The target is a bacterial gamma-butyrobetaine hydroxylase-like N-terminal domain-containing protein.

Target sequence: MGMSEEPKKKMEESEMTPSDVKQVDESTLGITWPDGHESVYPVKLLREKCPCAHCIDEWTGEKKIKPGMIPDTIRPLKIKAVGLYALQFDWNDGHSTGLYPYELLRRLCQCGECKTQNAA

Starting nanobody, numbered sequentially along the chain: QVQLQESGGGLVQPGGSLRLSCAASGDISIIDAMGWYRQSPGKQRELVATILKSGKTDHVYSVKGRFTISRENAKNAWYLQMNSLKPEDTGVYYCHAGLRGFTESWGQGTQVTVSS

Every structure and binding effect described here is a computed prediction, and none has been measured.

The first trial makes the substitution Gly101Ala in CDR3 of the starting nanobody, our initial reference. The glycine's backbone forms a hydrogen bond with the target's Gln23. Predicted binding is weaker with alanine, and the variant has no reliable bound pose. Glycine allows backbone shapes that other residues find costly, so the loop may need that freedom while it makes this particular bond.

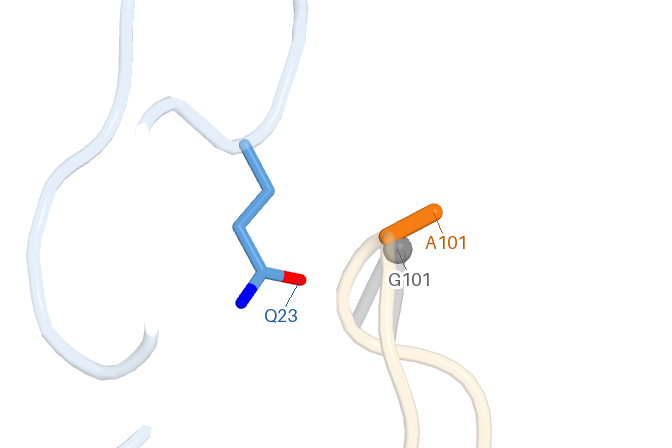
Gly101Ala beside the target's Gln23, with the old side chain in gray, the new one in orange and target residues in blue. Throughout, dashed lines are the polar contacts of just the one model drawn; some don't hold up in repeat predictions, and the text doesn't count them.

Next comes Ile28Thr, which replaces a CDR1 isoleucine that has no consistent contact with the target. Computed binding is essentially unchanged, so the reference stays. Threonine makes no lasting contact either, which probably explains why trading a hydrophobic side chain for a smaller, polar one matters so little here.

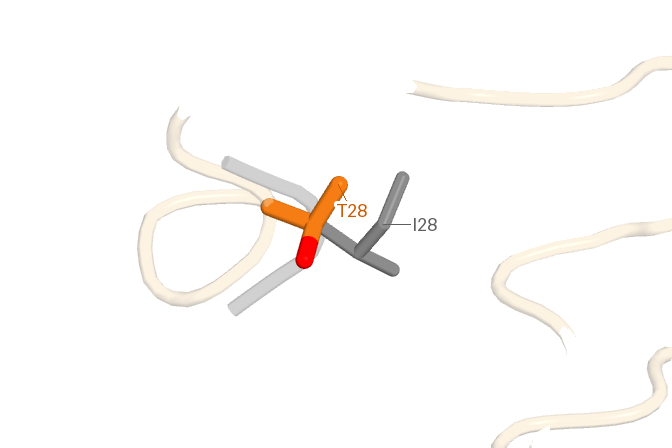
Ile28Thr, with no target residue near enough to be drawn.

In CDR2, Ser54Lys replaces a serine that only grazes the target's Glu26. Predicted affinity stays about the same, and the serine is retained. The lysine does rest against Glu26, but it forms no salt bridge. A flexible side chain may gain little from lying near an opposite charge when water competes for both.

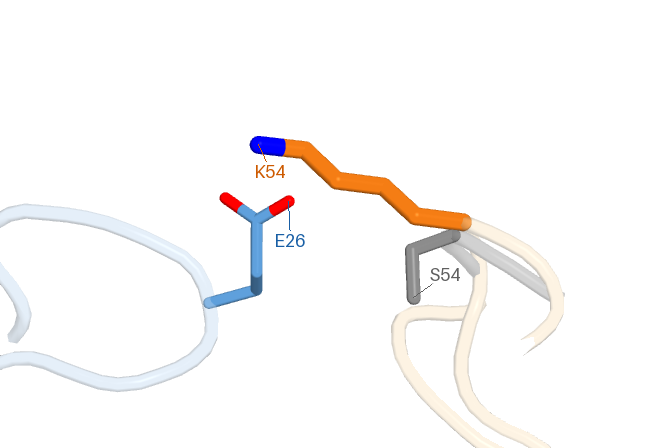
Ser54Lys and the target's Glu26.

The Arg100Lys trial exchanges one positive residue for another in CDR3, where the arginine makes only glancing contact with the target's Gln23. The substitution is predicted to impair binding, and the variant's placement on the target becomes uncertain. So light a contact does not explain the loss. Arginine's broad guanidinium group may help shape the loop in a way that lysine's amine cannot.

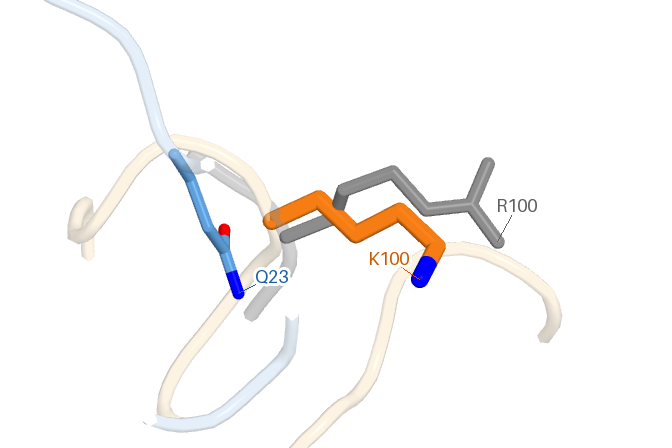
Arg100Lys next to the target's Gln23.

Asp58Glu lengthens an acidic CDR2 side chain that sits against the target's Thr73. Computed binding goes down, and no dependable pose emerges. The charge is the same, so the extra methylene group is the likely cause. In this version of the nanobody, it may put the carboxylate where it fits poorly.

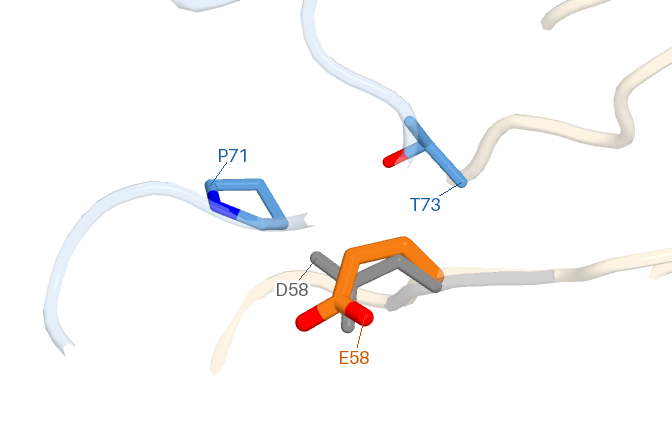
Asp58Glu overlaid on the reference pose, with the target's Pro71 and Thr73.

The target's Thr73 also touches the nanobody's Thr50, and the following trial, Thr50Ser, removes a methyl group from that CDR2 residue. Predicted affinity is lower, with no well-defined complex to inspect. Serine keeps the hydroxyl, which suggests that threonine's methyl matters, either by filling space against Thr73 or by steadying the nanobody's own strand.

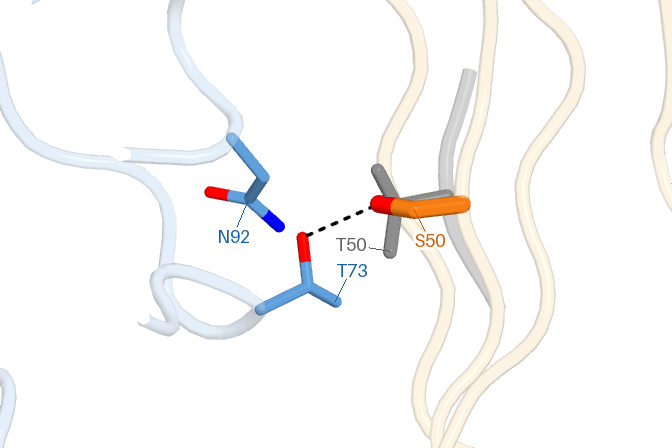
Thr50Ser with the target's Thr73 and Asn92.

Thr57His puts an imidazole ring at a CDR2 position where threonine just brushes the target's Thr73. This substitution is predicted to improve binding, and the variant becomes the reference. Histidine touches Thr73 just as lightly, so direct contacts do not account for the gain. An indirect effect on how CDR2 sits is one possibility.

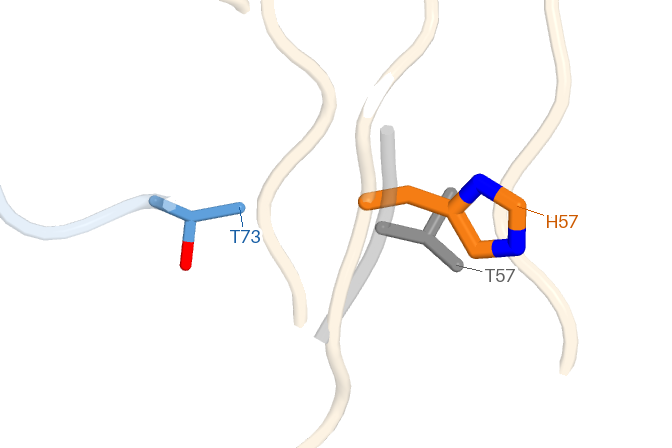
Thr57His near the target's Thr73.

With His57 in place, Asp32Gly removes a side chain from CDR1. In the reference, this aspartate hydrogen-bonds to the target's Gln23 and lies against Glu26, and in the starting design it also forms a salt bridge with the target's Arg75. Predicted binding is much weaker, and the variant cannot be placed reliably. Losing the carboxylate probably removes a polar anchor, and glycine may also loosen the loop.

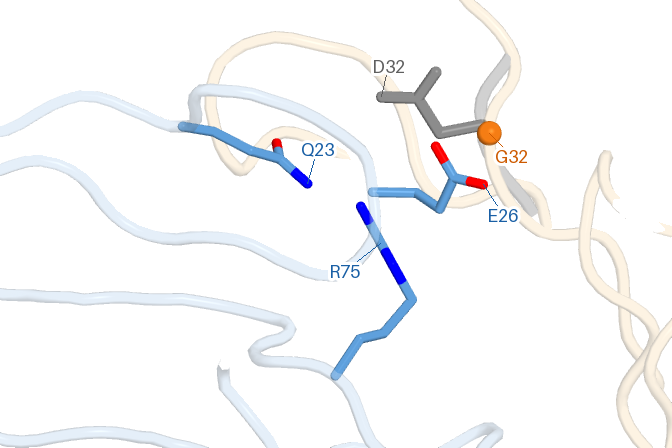
Asp32Gly with the target's Gln23, Glu26 and Arg75.

Asp32Lys reverses the charge of that same aspartate, the partner of the target's Gln23 and neighbor of its Glu26. Computed binding drops sharply, again without a trustworthy pose. Lysine might seem a match for Glu26, but it cannot accept a hydrogen bond and would bring positive charge close to Arg75. Together, the glycine and lysine results suggest that this site wants a short, negatively charged side chain.

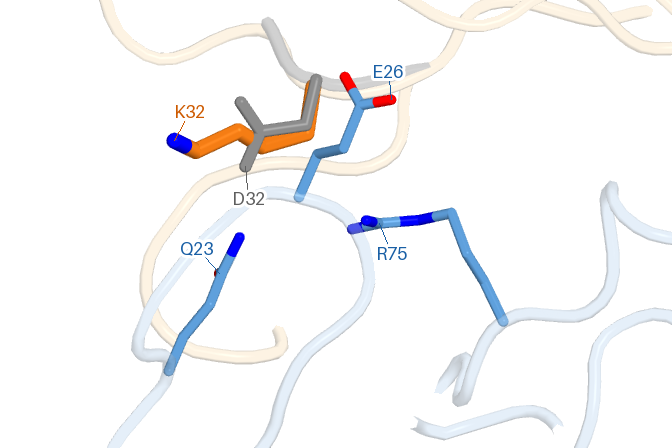
Asp32Lys superimposed on the reference pose, with the target's Gln23, Glu26 and Arg75.

Back in CDR2, Asp58Tyr puts a large aromatic residue in place of the aspartate that leans on the target's Thr73. Predicted affinity is far lower, and no convincing bound arrangement is found. The ring may be too bulky for the space beside the target's Pro71 and Thr73. The negative charge disappears as well, and this trial cannot separate the two effects.

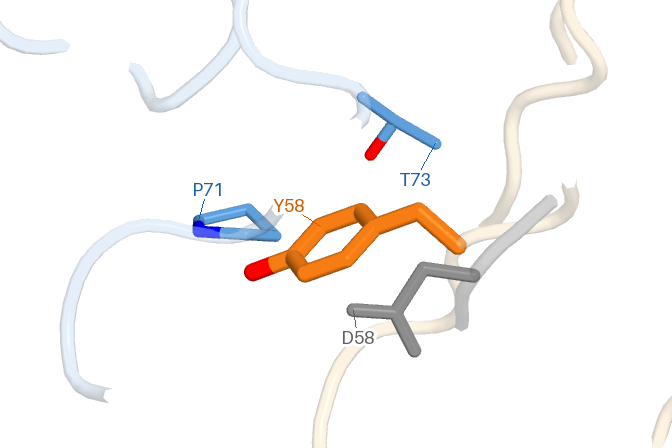
Asp58Tyr laid over the reference pose, with the target's Pro71 and Thr73.

Ala33Ile enlarges a CDR1 side chain that scarcely reaches the target's Arg75. Predicted binding is stronger, so Ile33 joins His57 in the reference. The isoleucine packs against Arg75, probably taking advantage of the hydrocarbon stretch that leads to the arginine's charged tip.

Other contacts change with it. The nanobody's Leu52 now meets the target's Glu26, His96 meets Leu77, and Phe102 reaches Val21. Meanwhile, Asp32 gives up its contacts with the target's Gln23 and Glu26, and the backbone of Gly101 no longer bonds to Gln23. The added packing appears to outweigh the lost hydrogen bonds.

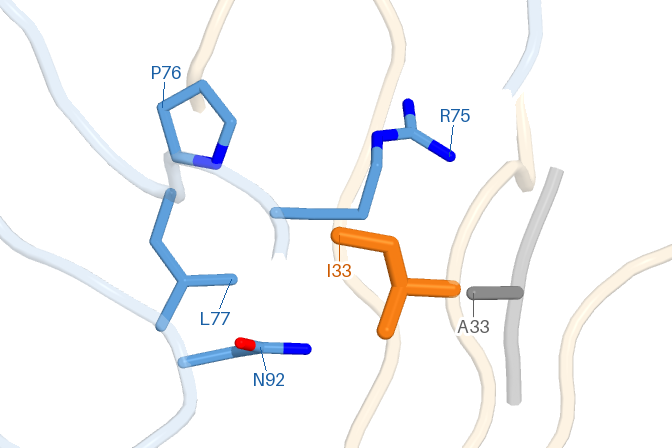
Ala33Ile with the target's Arg75, Pro76, Leu77 and Asn92.

Ile33Leu then swaps the isoleucine lying against the target's Arg75 for its isomer. Computed binding goes down, and isoleucine stays. Leucine still contacts Arg75 and also reaches the target's Leu77, but the nanobody's Thr50 loses its packing against Thr73. Because leucine branches farther from the backbone, it may nudge the two surfaces out of register. Hydrophobicity alone does not seem to be enough here.

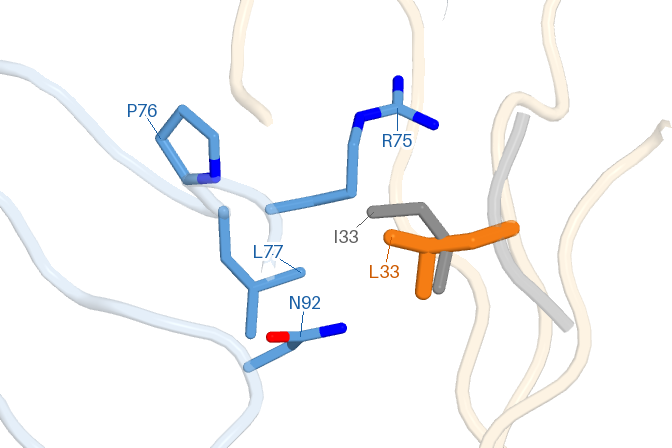
Ile33Leu among the target's Arg75, Pro76, Leu77 and Asn92.

The Gly101Thr trial returns to the CDR3 glycine, which has no persistent target contact in the current reference. Predicted affinity is higher, and Thr101 is carried forward alongside Ile33 and His57. The threonine makes no stable contact of its own, but the nanobody's Leu52 gains packing against the target's Arg75, and the backbone of Lys53 forms a hydrogen bond with the target's Glu26.

The benefit therefore looks indirect, perhaps coming from a stiffer CDR3 that helps the nanobody settle. Alanine was tried here while the glycine still bonded to Gln23, and the loop may accept a side chain more readily without that bond. Both the residue and its surroundings differ between the trials, so this remains an inference.

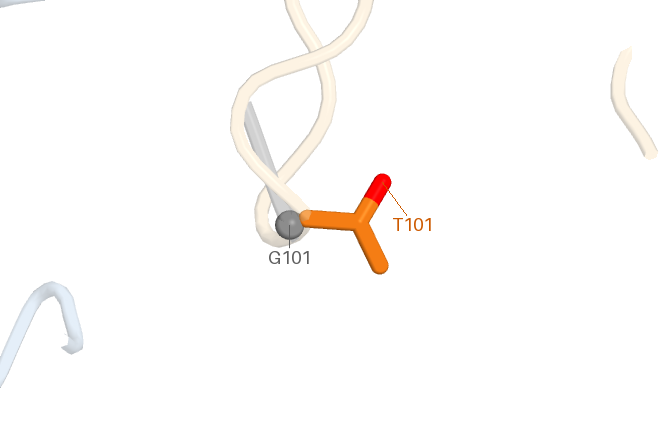
Gly101Thr, with no target residue within drawing range.

Asp58Glu is now tried on the updated reference, where the aspartate only skims the target's Pro71 and Thr73. This time predicted binding is about the same, and the aspartate is kept. Glutamate packs against Thr73 with no evident benefit. The substitutions adopted since its earlier trial may have left more room here, a reminder that the same change can act differently as a design evolves.

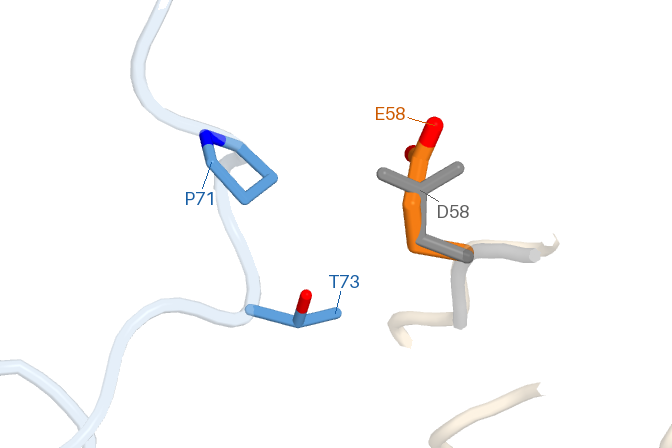
Asp58Glu beside the target's Pro71 and Thr73.

Ile33Glu places a negative charge where isoleucine presses on the target's Arg75. The substitution is predicted to impair binding severely. Glutamate still lies against the arginine but forms no salt bridge with it, and the backbone hydrogen bond from the nanobody's Lys53 to the target's Glu26 is lost. Partly burying an unpaired carboxylate, right beside the nanobody's acidic Asp32, is probably costly. Of the residues tried here, isoleucine seems to have the best combination of shape and nonpolar surface.

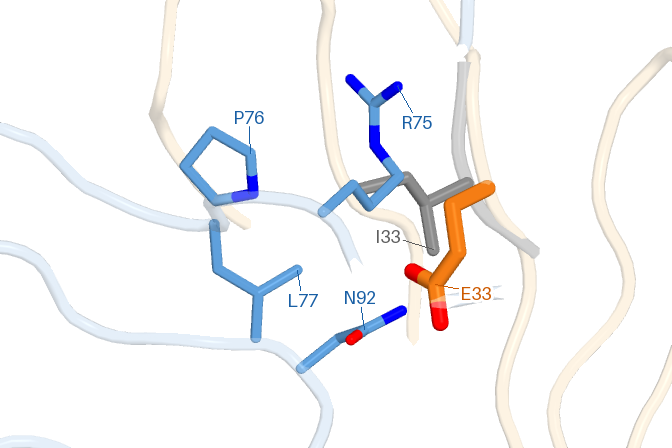
Ile33Glu with the target's Arg75, Pro76, Leu77 and Asn92.

In CDR3, Gly98Lys adds a long, charged side chain to a position that has only faint contact with the target's Leu77. Computed binding falls steeply, and the nanobody shifts on the target. The lysine hydrogen-bonds to the target's Gln23 and packs against Leu77. The nanobody's Asp32 also regains its bond to Gln23, and the framework residue Leu47 meets the target's Leu77 and Asn92.

In exchange, Asp32 loses its salt bridge with the target's Arg75, while Leu52 and Lys53 both lose their hold on Glu26. There is probably no room for lysine in the original pose, and the new contacts appear to be worth much less than those they displace.

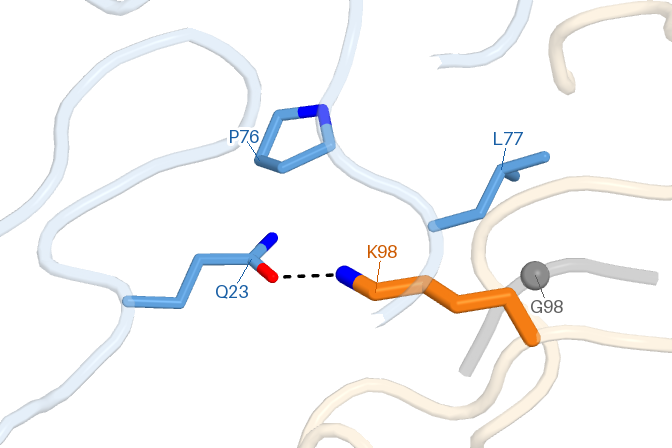
Gly98Lys with the target's Gln23, Pro76 and Leu77.

Asp58Gln substitutes a longer, neutral amide for the CDR2 aspartate that lightly touches the target's Pro71 and Thr73. Predicted binding is weaker, so the reference stands. Glutamine packs against Pro71 and hydrogen-bonds to Thr73, but the nanobody loses the Lys53 backbone bond to the target's Glu26 and the packing of Glu104 against the target's Lys78. Closer contact at this spot may come at the expense of contacts elsewhere. Since the similarly sized glutamate is tolerated in the same reference, the negative charge may also matter.

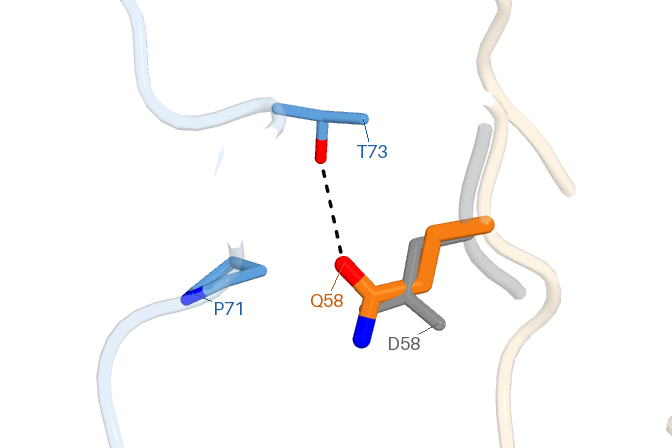
Asp58Gln next to the target's Pro71 and Thr73.

The best design overall carries Ala33Ile, Thr57His and Gly101Thr. Its predicted binding is far stronger than that of the starting nanobody, and its interface is modelled with confidence.

Final sequence: QVQLQESGGGLVQPGGSLRLSCAASGDISIIDIMGWYRQSPGKQRELVATILKSGKHDHVYSVKGRFTISRENAKNAWYLQMNSLKPEDTGVYYCHAGLRTFTESWGQGTQVTVSS

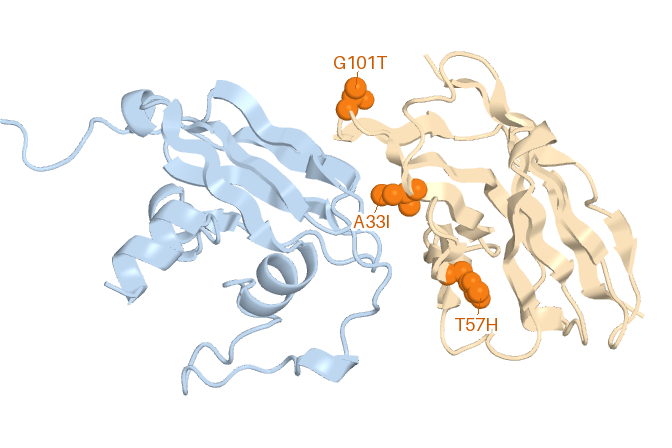
The whole final complex, with the target in pale blue, the nanobody in pale orange and the side chains that differ from the start as orange spheres.

The predictions favor a binder that meets the target's Arg75 with both charge and packing: a short acid at position 32 for the salt bridge, and the hydrophobic Ile33 and Leu52 alongside. The target's Glu26 takes hydrogen bonds from the backbone of Lys53 and from both the backbone and side chain of Ser54, while Leu52 and Lys56 rest on the target's Thr73. In CDR3, the aromatic Phe102 covers the target's Val21, Lys22, Leu29, Pro76, Lys78 and Ile79. His96 and Glu104 pack against the target's Leu77, and Glu104 also pairs its charge with Lys78. These CDR3 roles come from the modelled structure, as none of the three residues was varied.

Around that core, the predictions favor His57 and Thr101, which seem to act indirectly, along with keeping Thr50, Gly98, Arg100 and an acidic residue at 58, most safely aspartate. They argue against removing or reversing the charge at 32, putting an acid or leucine at 33, and adding a bulky side chain at 58 or 98. They also suggest caution with any new contact that costs the binder its hold on the target's Glu26 or Arg75.